The target is a bacterial DUF5615 domain-containing protein.

Target sequence: MRILIDESLPRYLKQVLAEHSAFTVQEMGWAGIRNSELLAKAESNFDVLLTADKNLRYQQNLSGLALAIIVFPSNRLSVVKTLAPQVKDALSVIRQGEIIEL

Starting minibinder sequence: QQLTEREARRVYRRLKRRVRRNPRMRLVRLAIGRDLKTGHPLYIIYAPGLAKRIIIRVKKRTPRQAERRVMRAIRRYLRRMQ

Folding the sequences together gives this model.
Amino acid sequence: MRILIDESLPRYLKQVLAEHSAFTVQEMGWAGIRNSELLAKAESNFDVLLTADKNLRYQQNLSGLALAIIVFPSNRLSVVKTLAPQVKDALSVIRQGEIIEL
Amino acid sequence: QQLTEREARRVYRRLKRRVRRNPRMRLVRLAIGRDLKTGHPLYIIYAPGLAKRIIIRVKKRTPRQAERRVMRAIRRYLRRMQ
Repeated sequence: MRILIDESLPRYLKQVLAEHSAFTVQEMGWAGIRNSELLAKAESNFDVLLTADKNLRYQQNLSGLALAIIVFPSNRLSVVKTLAPQVKDALSVIRQGEIIEL
Repeated sequence: QQLTEREARRVYRRLKRRVRRNPRMRLVRLAIGRDLKTGHPLYIIYAPGLAKRIIIRVKKRTPRQAERRVMRAIRRYLRRMQ
């Protein structure tokens, strides 16, 4: 899958997801863009967005989105490391247009 | 009738409590999700060290029915791994 890693998440996730095509928001040159613009760009270029923005699930502009979204409970590296297996598991079952909160 | 997001999250919290209180389920982890098109909630069941996980996508159930379905799936999952 093509995976976009949100700006606040550690680059470590690229290593965890080496079997996928994973890129950071920074690598795409999209650092600092608004959430609505990020979602539109992500939908056009990627299959999955990884984010730590817990409030994303409440936004109205998610309805009908083809993008899949995985939400981390924290952007801290120590937490992200403990969740690496769960991210891989979520990726194996997630469908487009689904959001999963780890 | 579809569960509301509030109802789906309440079911999730109840499931986490039940799993936490049951020693036979101490390795079970749960996640919650949603289908953005339909609003249908989904629950993910897995445990560290087990290769398999189960996803339950819930349609047209009451909160009690959804809770029972997920709990039944947890018990089946644990039996298959024994």

Every structure and effect on binding below is a computed prediction, presumably a reasonable guess, and none has been measured.

Q: What does L36F do in the loop after the binder's first strand?

A: It is predicted to be harmful. Leu36 nestles among the target's Leu62, Leu65, Gly97 and Ile99, with a backbone hydrogen bond to Gly97. The mutant cannot be placed reliably on the target, perhaps because a broad, rigid ring fits this pocket poorly.

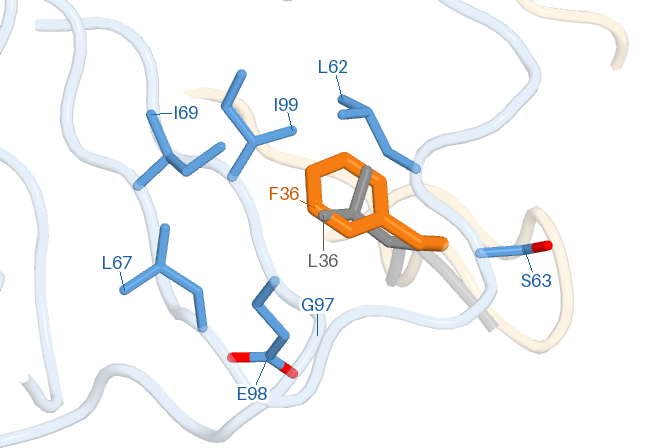
L36F, with the old side chain in gray, the new in orange, and target residues including Leu62, Gly97 and Ile99 in blue. Throughout, dashed lines are the polar contacts of just the one model drawn; the text goes by what most predictions agree on, which may be fewer bonds.

Q: How does R29E, a charge reversal in the first strand, fare?

A: This mutant is expected to be a weaker binder than the start. Arg29 only grazes the target's Gln86, yet with glutamate the binding arrangement becomes uncertain. So faint a contact does not explain the loss.

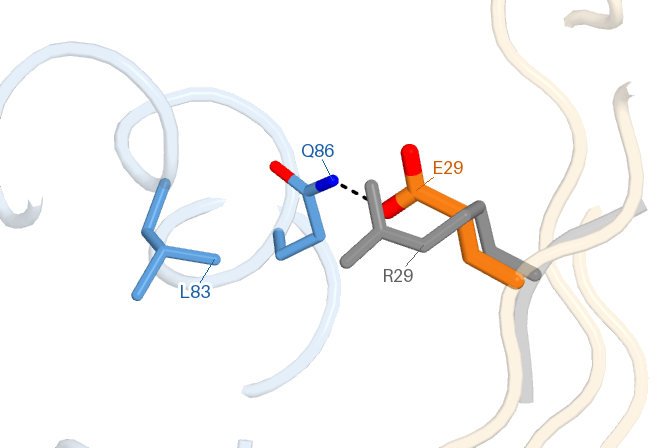
R29E beside the target's Leu83 and Gln86.

Q: What about D35N, in the same strand?

A: It is far superior by the score and becomes the running best. Asp35 sat near the target's Glu98, another negative charge, whereas neutral Asn35 just brushes Gly97 and Glu98. Relief of that repulsion probably outweighs the lost packing between the binder's Glu5 and the target's Tyr58.

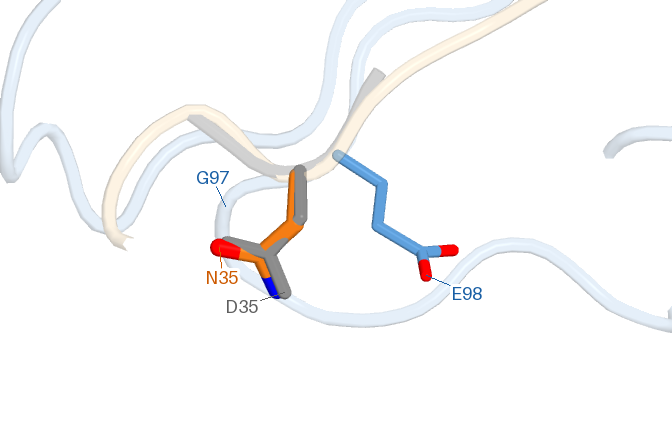
D35N beside the target's Gly97 and Glu98.

Q: With Asn35 in place, what comes of G33D in the first strand?

A: The edit is predicted to be harmless, but gains nothing and is not kept. Gly33 lay lightly against the target's Ile99 and Ile100. Asp33 instead hydrogen-bonds to the target's Tyr58, with the binder sitting differently.

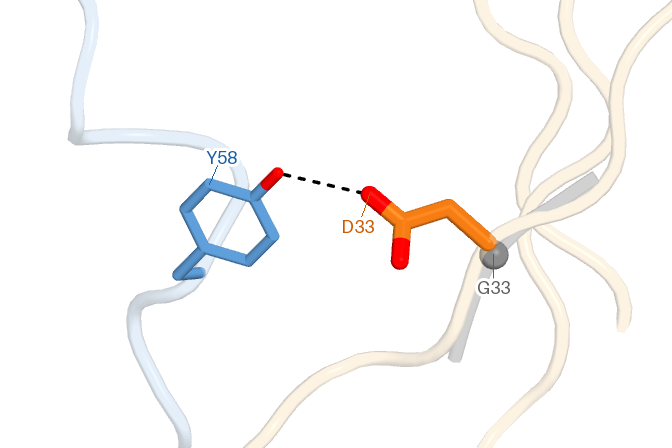
G33D and the target's Tyr58, with the old binder laid onto the new pose.

Q: What follows from R57H in the binder's third strand?

A: It is predicted to destabilize the complex. The arginine formed a salt bridge with the target's Glu98, hydrogen-bonded to the backbone of Val93 and lay against Arg95 despite their like charges. The shorter histidine holds no lasting contact. The binder's Leu42, Ile44 and Tyr46 also lose packing, which new contacts from its Glu5 and Arg29 apparently cannot offset.

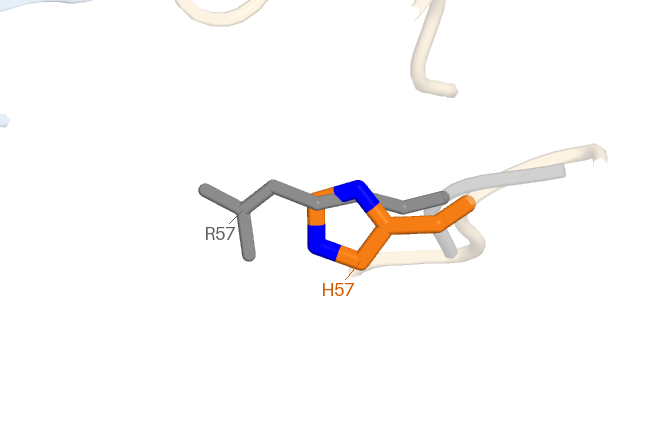
R57H, with the old binder laid onto the new pose and no target residue near enough to draw.

Q: How does the first strand respond to R34E?

A: The mutant is about level by the score, so Arg34 stays. A hydrogen bond to the backbone of the target's Arg57 gives way to a salt bridge with that residue, while backbone pairing with Ile99 survives. The binder's Glu5 and Arg9 gain hydrogen bonds to the target's Tyr58, and its Ile32 loses packing against Glu101. These trades seem to cancel.

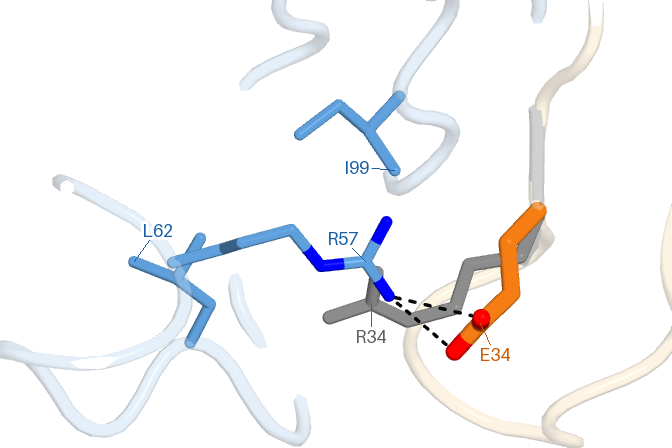
R34E among the target's Arg57, Leu62 and Ile99.

Q: And G33V, one position earlier?

A: This edit is predicted to be very harmful, leaving no dependable placement for the binder. Glycine's spot beside the target's Ile99 and Ile100 probably has little room for a side chain. Aspartate may have escaped that crowding through its altered pose, while branched valine finds no such alternative.

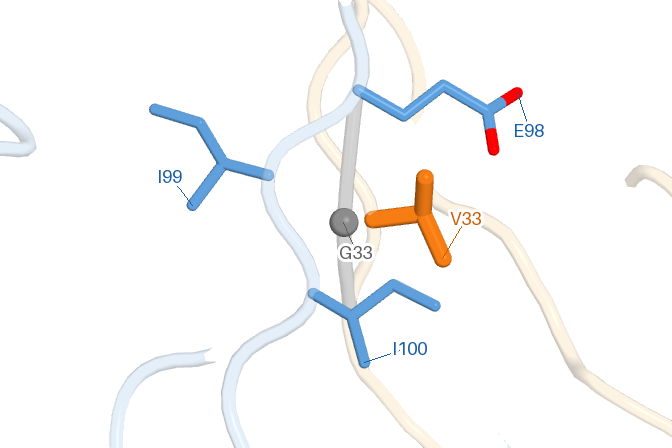
G33V beside the target's Glu98, Ile99 and Ile100.

Q: What does R9N do in the first helix?

A: A weaker binder is expected. Arg9 formed a salt bridge with the target's Glu101 and leaned on its like-charged Arg57. Asn9 scarcely reaches that arginine and loses the bridge, which is the likely cost.

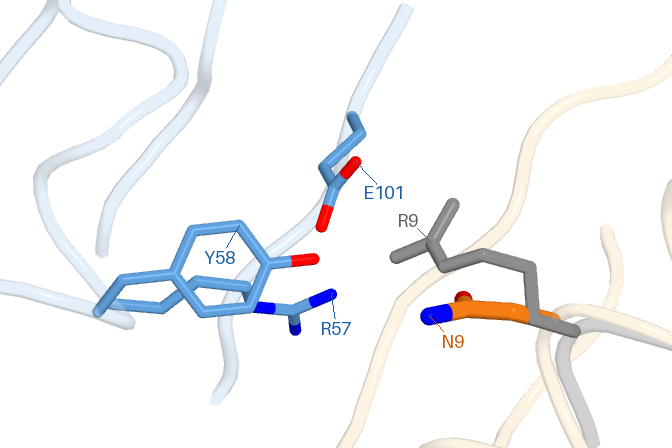
R9N with the target's Arg57, Tyr58 and Glu101.

Q: What happens when Y46F removes a hydroxyl from the second strand?

A: The edit is predicted to stabilize the complex greatly, and it joins D35N in the running best. Tyr46 rested on the target's Gln86, while Phe46 also reaches Asp89 and Leu102. The binder's Ala31 now meets Leu102 too. Without its polar tip, the ring can presumably settle closer to this hydrophobic residue.

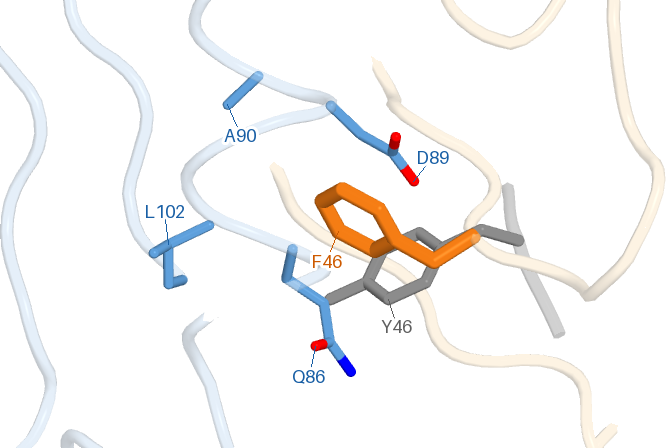
Y46F among the target's Gln86, Asp89, Ala90 and Leu102.

Q: How about R53P, in the loop before the third strand?

A: It is predicted to be helpful and is carried forward. Although Arg53 formed a salt bridge with the target's Asp89 at the start, it has no stable partner by this stage. Pro53 sits against the target's Asp89 and Val93, and its ring may also stiffen the loop.

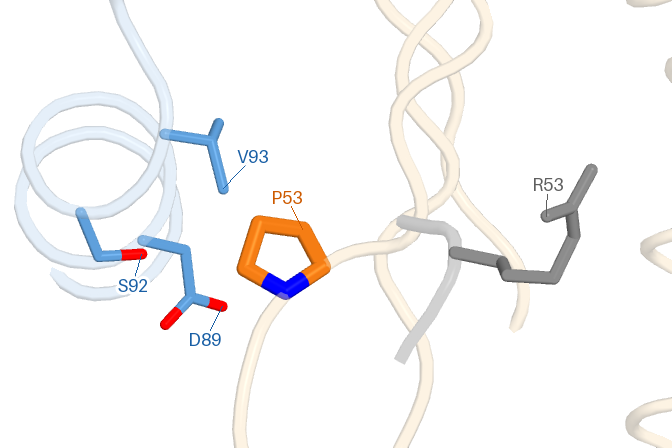
R53P near the target's Asp89, Ser92 and Val93, with the old binder laid onto the new pose.

Q: What if that position changes again, with P53H?

A: The mutant is inferior by the score. His53 keeps the packing against the target's Asp89 and Val93 and even adds a hydrogen bond to Ser92. The contacts do not account for the decline, which may reflect the loss of proline's rigidity.

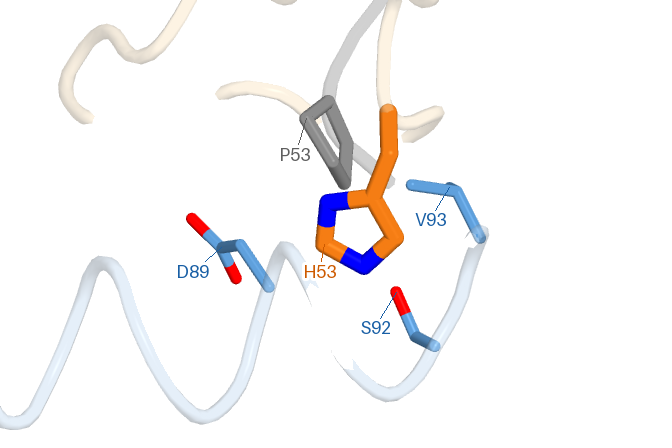
P53H near the target's Asp89, Ser92 and Val93.

Q: What does the first-strand edit R29E do on top of D35N/Y46F/R53P?

A: Here it is predicted to be harmless, though it is not adopted. Either side chain rests against the target's Gln86. The same edit set the starting design back, so the edits made since may have left the interface more tolerant.

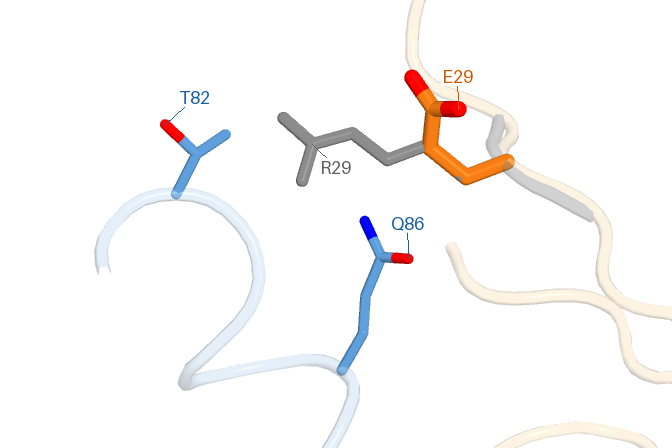
R29E beside the target's Thr82 and Gln86.

Q: How does F46K fare in the second strand?

A: It is expected to give a much weaker binder. Lys46 forms a salt bridge with the target's Asp89 but gives up Gln86 and Leu102, and the binder's Ala31 also parts from Leu102. A charge pair seems a poor substitute for the ring's packing.

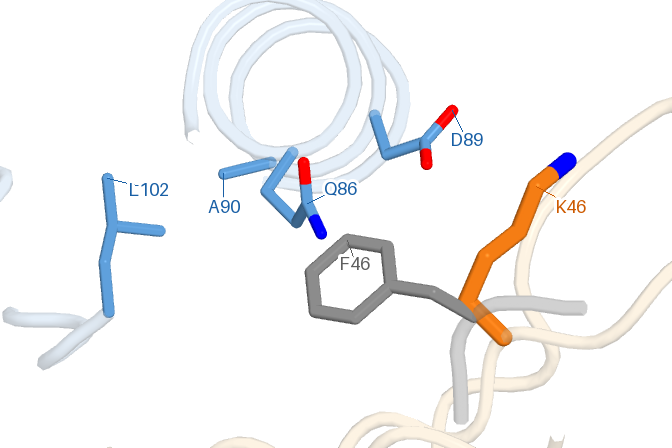
F46K among the target's Gln86, Asp89, Ala90 and Leu102.

Q: And F46N, a neutral amide in the same place?

A: It is far inferior by the score. Asn46 trades all of the ring's packing for a hydrogen bond to the target's Asp89, and the binder's Ala31 again loses Leu102. Together with tyrosine and lysine, this suggests a site suited to a wholly nonpolar side chain.

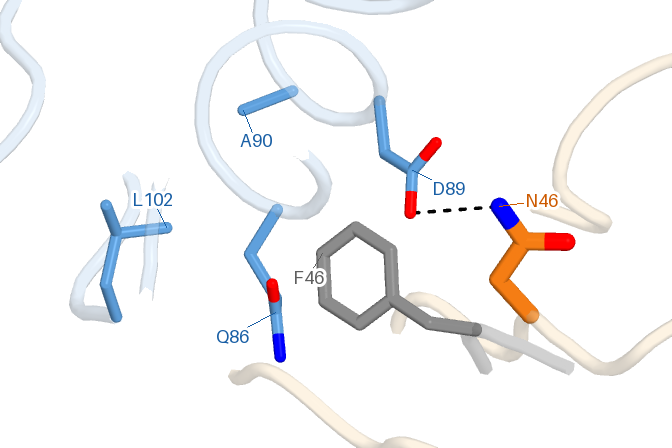
F46N among the target's Gln86, Asp89, Ala90 and Leu102.

Q: What comes of reversing a charge in the first helix with E5R?

A: Predicted binding hardly changes, and Glu5 stays. The glutamate only skimmed the target's Tyr58, while Arg5 hydrogen-bonds to the backbone of the target's Arg57. That bond may do little more than replace one to water.

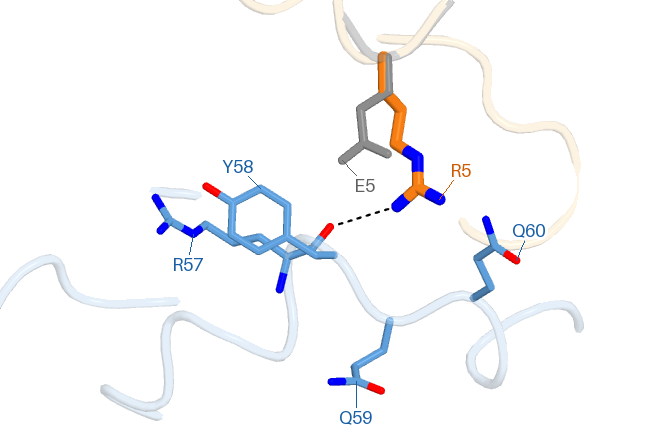
E5R near the target's Arg57, Tyr58, Gln59 and Gln60.

Q: What does L36R do in the loop after the first strand?

A: It roughly ties with the running best by the score and is not kept. Arg36 retains leucine's backbone bond to the target's Gly97, lies against Leu62, Ile69, Gly97 and Ile99, and hydrogen-bonds to the backbones of Leu62, Leu65, Leu67 and Glu98. Unlike phenylalanine, it may flex to fit the pocket, with the new bonds just repaying the cost of burying a charge.

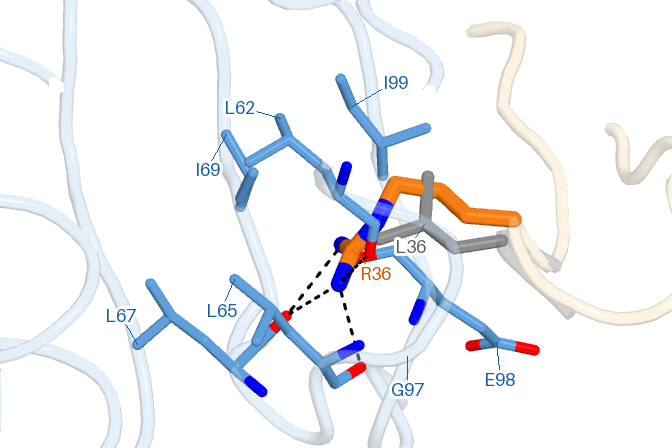
L36R among target residues including Leu62, Leu65, Leu67, Ile69 and Ile99.

The best design overall carries D35N/Y46F/R53P. Its interface is confidently modelled, and it is expected to be a much stronger binder than the start.

Final sequence: QQLTEREARRVYRRLKRRVRRNPRMRLVRLAIGRNLKTGHPLYIIFAPGLAKPIIIRVKKRTPRQAERRVMRAIRRYLRRMQ

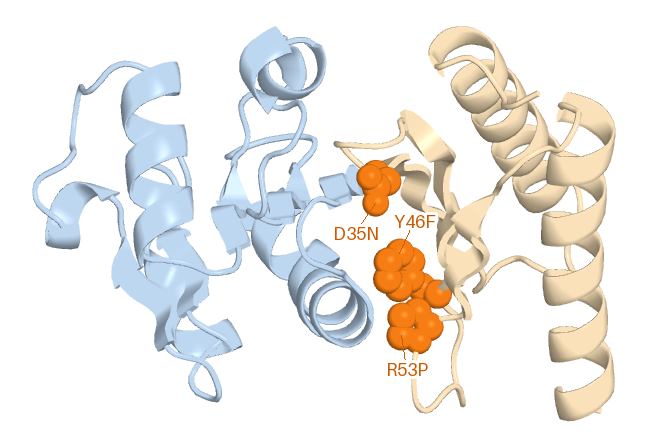
The final complex, with the target in pale blue, the binder in pale orange and the side chains changed by D35N/Y46F/R53P as orange spheres.

For this target, the predictions favor a binder whose backbone at Ile32, Arg34 and Leu36 pairs with the target's Glu101, Ile99 and Gly97. Along that stretch of the binder, they favor glycine at 33 to preserve the pose, neutral asparagine at 35 beside the target's Glu98, and leucine or flexible arginine at 36. They also favor a nonpolar ring at binder position 46 against the target's Leu102, proline at 53 against its Val93, and arginines at 9 and 57 to reach its Glu101 and Glu98. The binder's Leu42, Ile44 and Ile55 add hydrophobic packing, though none was varied.

Charge reversal appears tolerated at binder positions 5 and 34, and at 29 depending on the rest of the design. The predictions disfavor valine at 33, a negative charge at 35, a bulky ring at 36, and polar or charged groups at 46, even when these gain a hydrogen bond or salt bridge.